# Nanobody substitutions against Darcynin 1

The target is Darcynin 1 from *Fulvivirga marina*.

Target sequence: MTYSILVLYRATNYWLALSREERGRFFETEIAPIIQKCDERLSIRLFDSEAFHAKTSDFMLVECQNLQDYYYFMEYLRDTELFSKPYIELNDVIIGVENGFQRFEEEEFNKE

Starting nanobody, numbered sequentially along the chain: QVQLVESGGGVVQAGGSLRLSCAASGSLSDYNITAWYRQAPGNVRRLVAAIGSLGIYINYEDSVRGRFTISRDNAENTVSLQMNSLKPEDTAIYYCNVLLMRLLSSGSGKSWGQGTQVTVSS

A model of the two together, with the target as the first chain:
């Protein structure tokens, strides 16, 4: 079963105050190890939404087969300055199952 | 989309060395991470080594730590993997990969090369 998770967030003034070089160093020091640790179990895509949403500057789409993998990913992020400074603030988290109802119907059909 | 071309694969005796190179059609400095992965027959593709564009992040799979060295050459726009003390279990197809992940500036994605075979005979 594939879970699709939308994580909606916005930049804080702490992030906006960083130079390009400081943002790069933060990514390589704090974020890259986490991304690499999770790469085999999660798919992550990033979207710019500032032009389309008043309060959400960005969102990520996370796809995984087990919600525990998503949970651990978020716990790793909580230990970084992304959340502790913070550099972002969460606006919402939406979890869905792709074709969940169709898959449920197929299983019920097979029970007949 | 950047194109990646691996080179340097081949057949080598156990204990030998090979140097893999990955050339990119666009600037590698535009990507956050460049990495080498490998896939042995019947297995999934696994990380071997990764290096960040600033050279701050460097990571190795435990089984290759101390034997393999990943490096960047920004002037040549390449990433290399020096593989020493090769073992038969290092036999695999080796793939070059780049990762773009720009937090709060939009942009994410991966690109893969076609792969280069490394065969280590006992």
């Amino acid at each position: 079963m594939t879970y699709s998770i939308l994580v909606l967030y916005r930049a804080t003034n702490y992030w906006l105050a960083l130079s390009r070089e400081e943002r790069g160093r933060f990514f390589e020091t704090e974020i890259a190890p986490i991304i690499q640790k999770c790469d085999e179990r999660l798919s992550i895509r990033l979207f710019d939404s500032e032009a389309f949403h008043a309060k959400t500057s960005d969102f990520m789409l996370v796809e995984c087969q087990n919600l525990q993998d998503y949970y651990y990913f978020m716990e790793y992020l909580r230990d970084t300055e992304l959340f502790s400074k913070p550099y972002i603030e969460l606006n919402d988290v939406i979890i869905g199952v792709e074709n969940g109802f169709q898959r449920f119907e197929e299983e019920e059909f097979n029970k007949e | 989309q950047v194109q990646l071309v691996e080179s340097g694969g081949g057949v080598v005796q156990a204990g030998g060395s090979l140097r893999l190179s990955c050339a990119a059609s666009g600037s590698l400095s535009d990507y956050n991470i460049t990495a080498w992965y490998r896939q042995a027959p019947g297995n999934v593709r696994r990380l071997v080594a990764a290096i960040g564009s600033l050279g701050i992040y460097i990571n190795y799979e435990d089984s290759v730590r101390g034997r393999f060295t990943i490096s960047r050459d920004n002037a040549e726009n390449t990433v290399s993997l020096q593989m020493n003390s090769l073992k038969p279990e290092d036999t695999a197809i080796y793939y070059c990969n780049v990762l773009l992940m720009r937090l709060l500036s939009s942009g994410s994605g991966k690109s893969w090369g076609q792969g280069t075979q490394v065969t280590v005979s006992s």

All structures and binding effects described here come from computation rather than experiment.

## Trial 1: Ser106 to Gly

Changing Ser106 to Gly in the binder's CDR3 improves the modelled interface. Serine rests against target Asp48, whereas glycine makes a backbone hydrogen bond to target Asp58. Losing the side chain probably lets the loop settle against this strand. The variant becomes the best design so far.

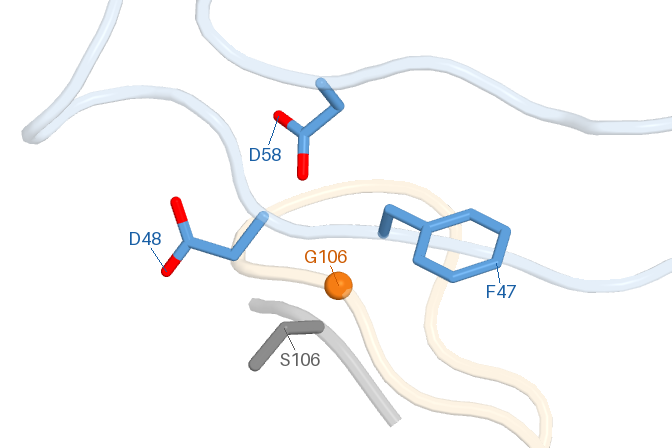
Ser106 to Gly near target Asp48 and Asp58, with the old side chain gray, the new residue orange and target residues blue. Here and below, any dashes link polar atoms that lie close in one sampled model; the text goes by what most predictions agree on, which may be fewer bonds.

## Trial 2: Ser108 to Thr

With Ser108 to Thr in CDR3, the modelled interface holds steady. Both residues lie against target Arg45 and Leu46 and hydrogen-bond to the latter's backbone. The extra methyl group adds no evident benefit, and serine stays.

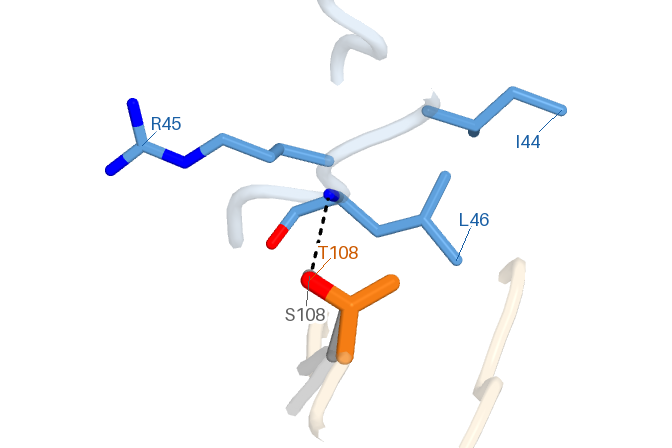
Ser108 to Thr beside target Ile44, Arg45 and Leu46.

## Trial 3: Gly106 to Asp

The modelled interface deteriorates sharply on changing Gly106 to Asp. The backbone bond to target Asp58 disappears, and aspartate only grazes target Asp48. Crowding is a likely cause, perhaps compounded by placing a carboxylate near acidic residues.

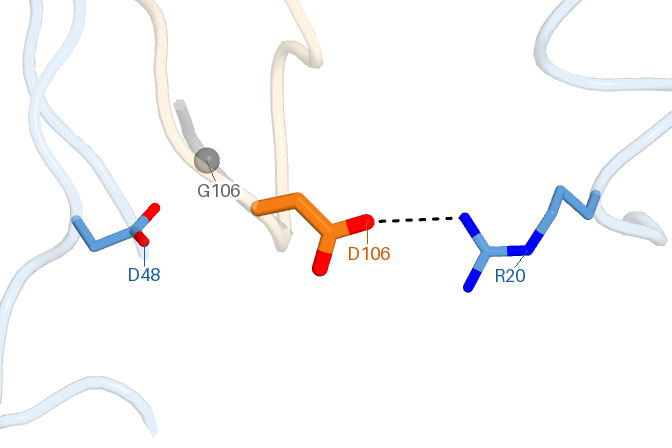
Gly106 to Asp with target Arg20 and Asp48, the old binder overlaid on the new pose.

## Trial 4: Gly55 to Ile, Leu103 to Gln

Gly55 to Ile in CDR2 and Leu103 to Gln in CDR3 together make the modelled interface deteriorate severely. Leucine nestles among target Ile31, Leu46 and Leu82, its backbone bonded to target Tyr9. Polar glutamine merely brushes Leu46, and the pose shifts. Position 55 hardly reaches target Glu28 in either form. Lost hydrophobic packing is a plausible explanation, though neither substitution is isolated.

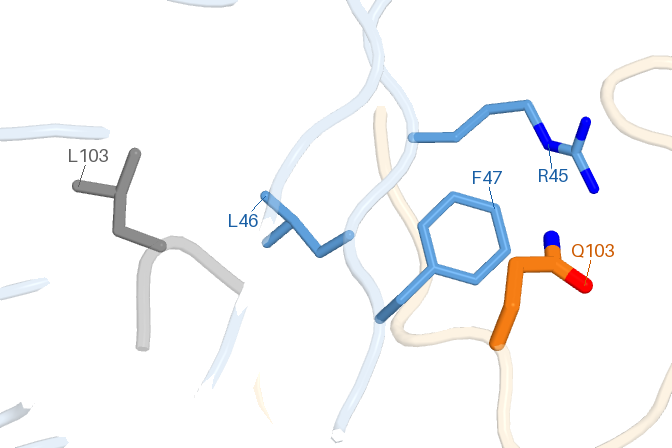
Leu103 to Gln near target Arg45, Leu46 and Phe47, the old binder overlaid on the new pose.

## Trial 5: Gly52 to His

After Gly52 to His in CDR2, the modelled interface deteriorates markedly. Histidine leans on target Glu28, which glycine scarcely reaches, but its neighbors suffer. Binder Ser53 loses a hydrogen bond to Glu28, while binder Ile33 and Tyr57 leave target Phe27 and Ala32, respectively. The ring may be too bulky beside this helix.

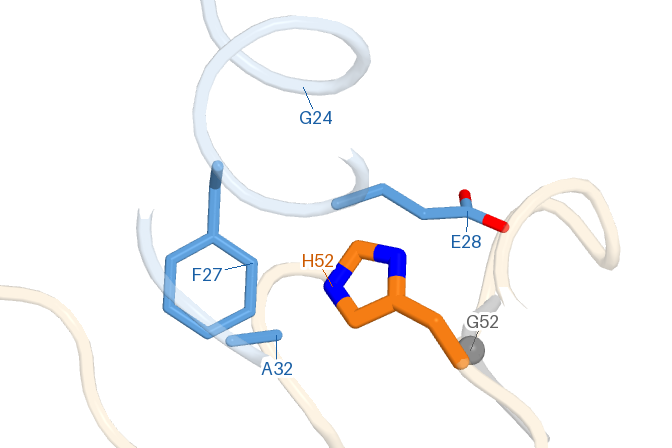
Gly52 to His among target Gly24, Phe27, Glu28 and Ala32.

## Trial 6: Leu104 to Glu

Leu104 to Glu in CDR3 causes the modelled interface to deteriorate. Leucine contacts target Tyr9, Ala11, Trp15 and Ile88. Glutamate keeps only Trp15 from that group, adding a hydrogen bond to it and a salt bridge to target Arg23, while binder Leu103 loses some packing. The polar gains apparently cannot repay the loss of hydrophobic contact.

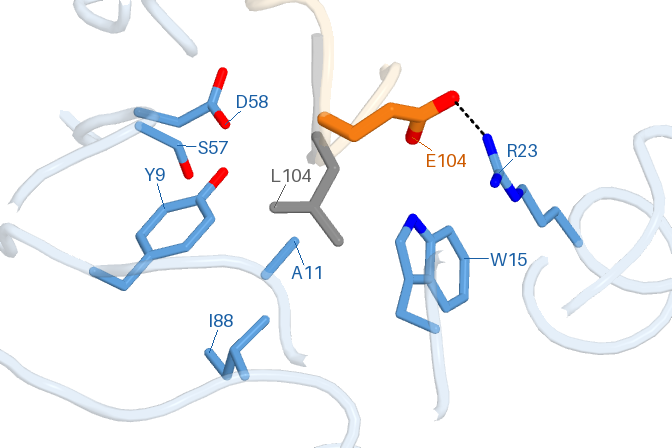
Leu104 to Glu with target Tyr9, Ala11, Trp15, Arg23 and Ile88.

## Trial 7: Ser53 to Tyr, Leu103 to Ile, Gly106 to Ile

This trial combines Ser53 to Tyr in CDR2 with Leu103 to Ile and Gly106 to Ile, and the modelled interface deteriorates. Tyr53 keeps only the backbone bond to target Glu28. In a shifted pose, Ile103 leaves leucine's site for the target strand from Arg45 to Phe47, and Ile106 finds no lasting partner. Any of these substitutions could contribute.

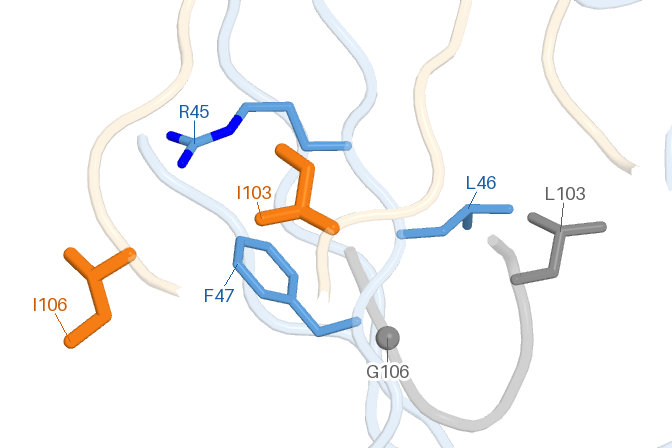
Leu103 to Ile and Gly106 to Ile with target Arg45, Leu46 and Phe47, the old binder overlaid on the new pose.

## Trial 8: Asn59 to Arg, Leu103 to Val

Pairing Asn59 to Arg in CDR2 with Leu103 to Val makes the modelled interface deteriorate steeply. Asparagine has no stable target contact, and arginine only skims target Pro33. As the pose shifts, Val103 trades leucine's contacts for packing on target Phe47 and a backbone bond to target Leu46. Being hydrophobic may not suffice at 103, although Arg59 could share the blame.

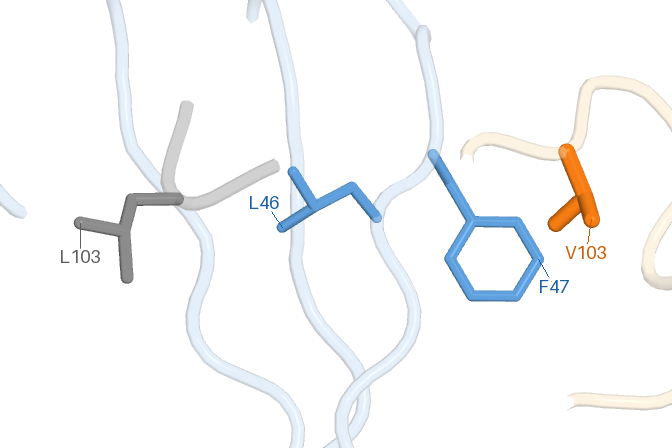
Leu103 to Val beside target Leu46 and Phe47, the old binder overlaid on the new pose.

## Trial 9: Gly106 to Arg

With Gly106 to Arg, the modelled interface deteriorates greatly. Arginine forfeits the bond to target Asp58 and forms no salt bridge with target Asp48, while binder Leu103 loses its bond to target Tyr9. Since both charges fare badly at 106, room or backbone flexibility probably matters more than charge.

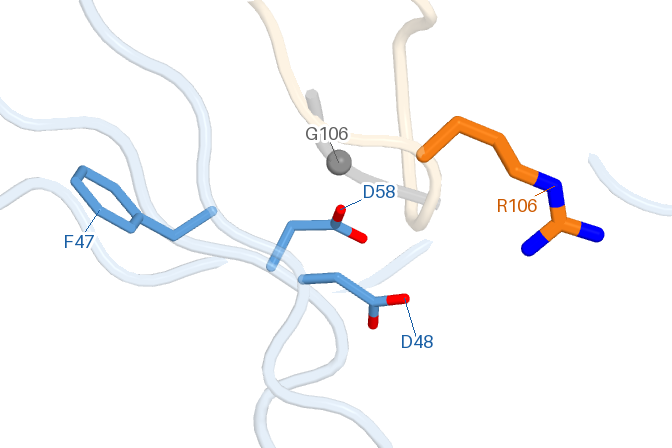
Gly106 to Arg near target Phe47, Asp48 and Asp58.

## Trial 10: Ser53 to Lys, Leu54 to Tyr

Ser53 to Lys and Leu54 to Tyr, both in CDR2, leave the modelled interface essentially unchanged. Both positions keep their backbone bonds to target Glu28. Lysine loses serine's additional hydrogen bond, while tyrosine extends leucine's packing on the helix to target Glu21. Gain and loss may cancel, and the pair is not kept.

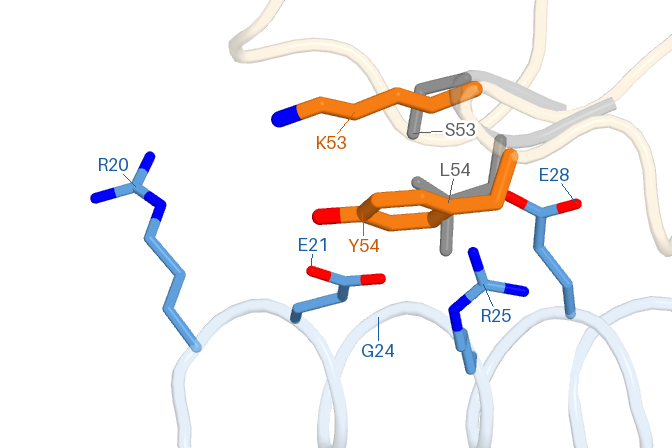
Ser53 to Lys and Leu54 to Tyr along target Glu21, Gly24, Arg25 and Glu28.

## Trial 11: Arg102 to Tyr, Leu104 to Trp

The modelled interface deteriorates when Arg102 to Tyr accompanies Leu104 to Trp in CDR3. Position 102 remains only marginally in contact with target Leu46. Tryptophan holds none of leucine's contacts, and the pose shifts, taking binder Met101 off target Phe27 and Ile35. The indole may be too large for the site near target Trp15, though it is not tested alone.

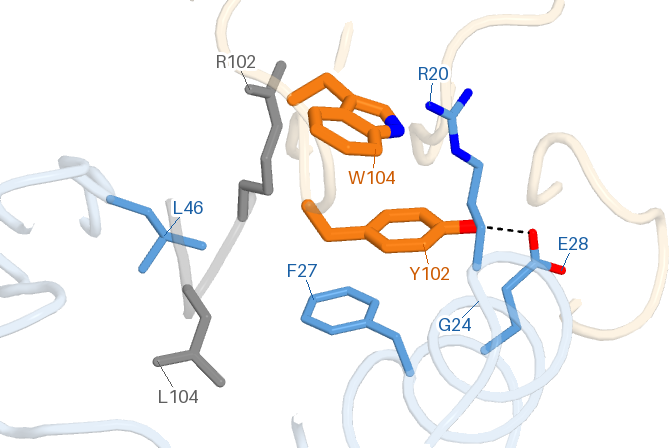
Arg102 to Tyr and Leu104 to Trp with target Arg20, Phe27 and Leu46, the old binder overlaid on the new pose.

## Trial 12: Tyr57 to Phe, Gly107 to Pro

Tyr57 to Phe in CDR2 plus Gly107 to Pro in CDR3 makes the modelled interface deteriorate heavily. Phenylalanine preserves tyrosine's contacts with target Glu28, Ala32, Pro33 and Gln36. Proline loses glycine's faint contact with target Leu46, and binder Gly106 lets go of target Asp58. This suggests, without proving, that proline's rigid backbone distorts the loop.

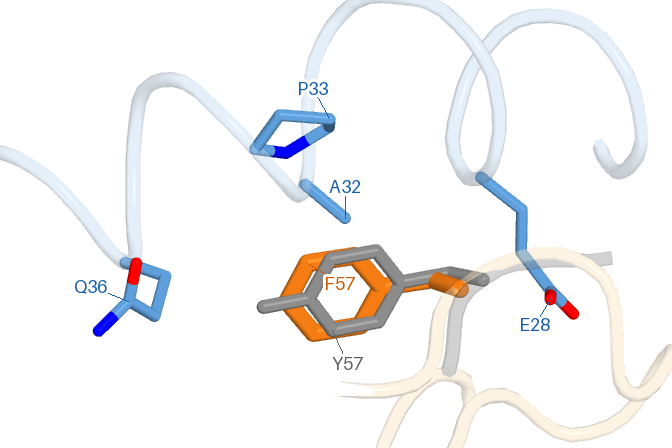
Tyr57 to Phe against target Glu28, Ala32, Pro33 and Gln36.

## Trial 13: Gly52 to Ser, Met101 to Phe

With Gly52 to Ser and, in CDR3, Met101 to Phe, the modelled interface improves. Serine, much smaller than histidine, hydrogen-bonds to target Glu28. Phenylalanine retains methionine's packing on target Ile35, Ile44 and Leu46 and exchanges target Phe27 for Ile31, plausibly filling the hydrophobic space between helix and strand. Either substitution may be responsible, and both enter the best design so far.

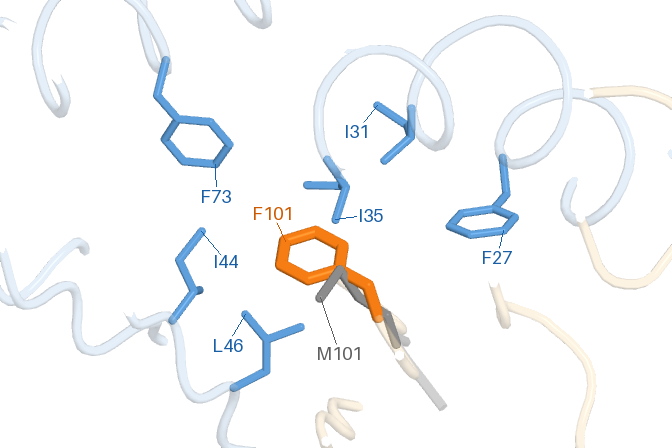
Met101 to Phe among target Phe27, Ile31, Ile35, Ile44 and Leu46.

## Trial 14: Tyr57 to Gln, Gly106 to Phe

Under Tyr57 to Gln and Gly106 to Phe, the modelled interface deteriorates drastically. No reliable pose emerges, so new contacts cannot be assigned. The pair removes both the ring lying on target Ala32, Pro33 and Gln36 and the glycine bonded to target Asp58, and either loss might matter.

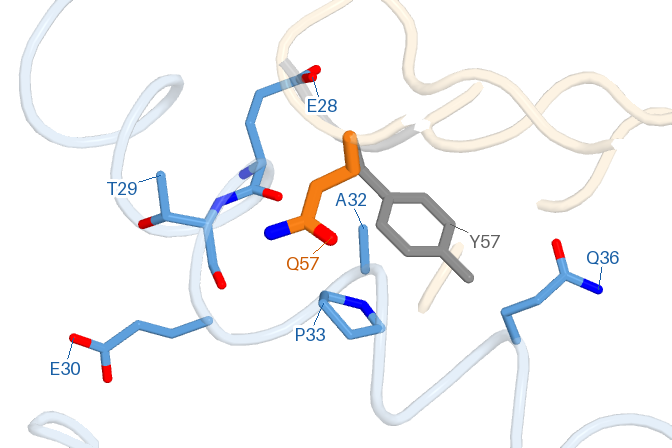
Tyr57 to Gln near target Ala32, Pro33 and Gln36, the variant overlaid on the earlier pose.

## Trial 15: Asn32 to Asp, Ser52 to Gln

Asn32 to Asp in CDR1, together with Ser52 to Gln, makes the modelled interface deteriorate sharply. Beforehand, asparagine just brushes target Phe27 and serine bonds to target Glu28. Afterwards, the binder's placement is too uncertain for contacts to explain the result. Crowding at 52 would echo the histidine trial, but the added charge could also hurt.

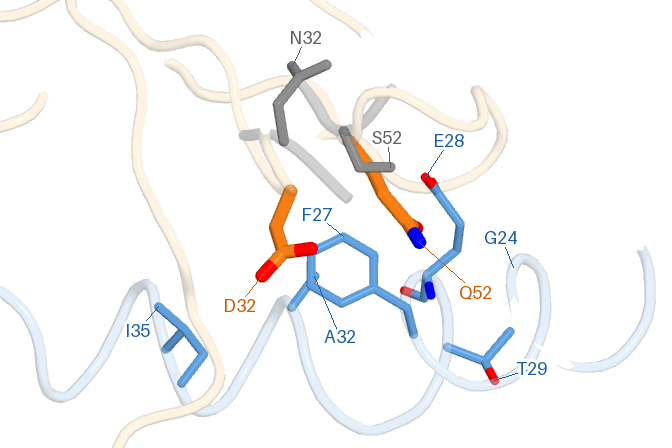
Asn32 to Asp and Ser52 to Gln near target Phe27 and Glu28, the variant overlaid on the earlier pose.

## Trial 16: Leu54 to Arg, Leu104 to Val, Ser105 to Gly

The modelled interface improves with Leu54 to Arg in CDR2 and Leu104 to Val and Ser105 to Gly in CDR3. Arginine preserves leucine's contacts and adds salt bridges to target Glu21 and Glu28. Valine stays on target Ala11 and Trp15 but gives up Tyr9 and Ile88, and Gly105 retains serine's backbone bond to target Asp58. Charge pairing is an attractive explanation, although its share is unknown. All three are carried forward.

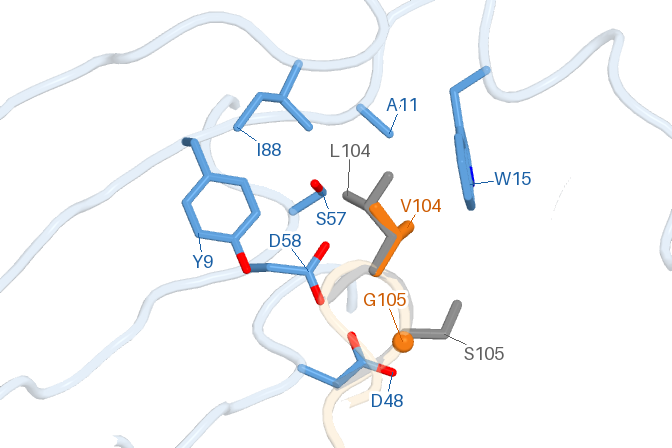
Leu104 to Val and Ser105 to Gly near target Ala11, Trp15 and Asp58.

## Trial 17: Tyr57 to Arg, Leu103 to Asn

On combining Tyr57 to Arg with Leu103 to Asn, the modelled interface deteriorates severely. Tyrosine had covered target Ala32, Pro33 and Gln36, and leucine had touched target Leu82 and bonded to target Tyr9. The variant has no dependable pose. Putting polar side chains at these largely nonpolar sites probably hurts, but their effects cannot be separated.

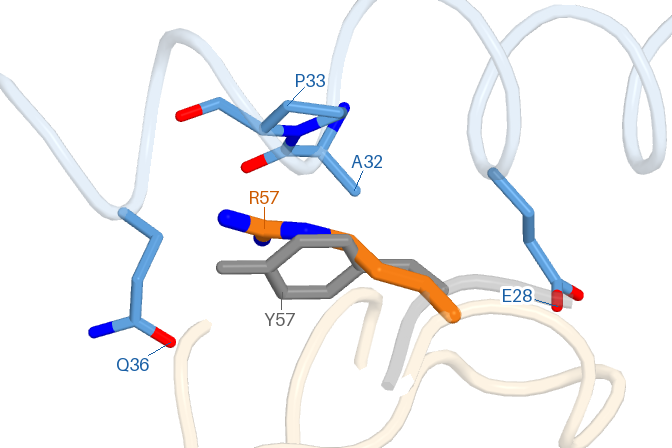
Tyr57 to Arg near target Ala32, Pro33 and Gln36, the variant overlaid on the earlier pose.

## What this target wants from a binder

The best design overall comes from trial 16 and carries Ser52, Arg54, Phe101, Val104, Gly105 and Gly106. Its modelled interface is confidently placed and greatly improved over the start.

Final sequence: QVQLVESGGGVVQAGGSLRLSCAASGSLSDYNITAWYRQAPGNVRRLVAAISSRGIYINYEDSVRGRFTISRDNAENTVSLQMNSLKPEDTAIYYCNVLLFRLVGGGSGKSWGQGTQVTVSS

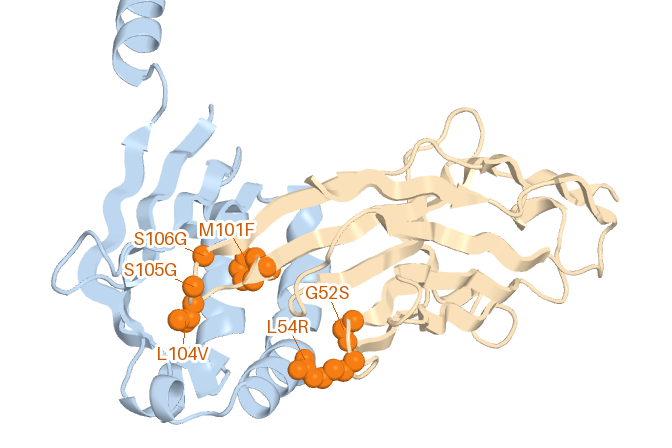
The final complex, with the target pale blue, the binder pale orange and side chains that differ from the start as orange spheres.

In CDR2, the predictions favor backbone bonds to target Glu28, a small residue at 52, arginine at 54 reaching target Glu21 and Glu28, and tyrosine at 57 over the helix.

In CDR3, they favor phenylalanine at 101 among target Phe27, Ile31, Ile35, Ile44 and Leu46, leucine at 103, and a modest aliphatic side chain at 104 against target Trp15. Glycines at 105 and 106 bond to target Asp58, while binder Ser108 holds the backbone of target Leu46 and binder Lys110 pairs with target Asp39.

The predictions disfavor bulk at 52, charged or large side chains at 106, and glutamate at 104. On evidence from combined substitutions only, they also discourage replacing Leu103, removing the ring at 57, and introducing tryptophan at 104 or proline at 107.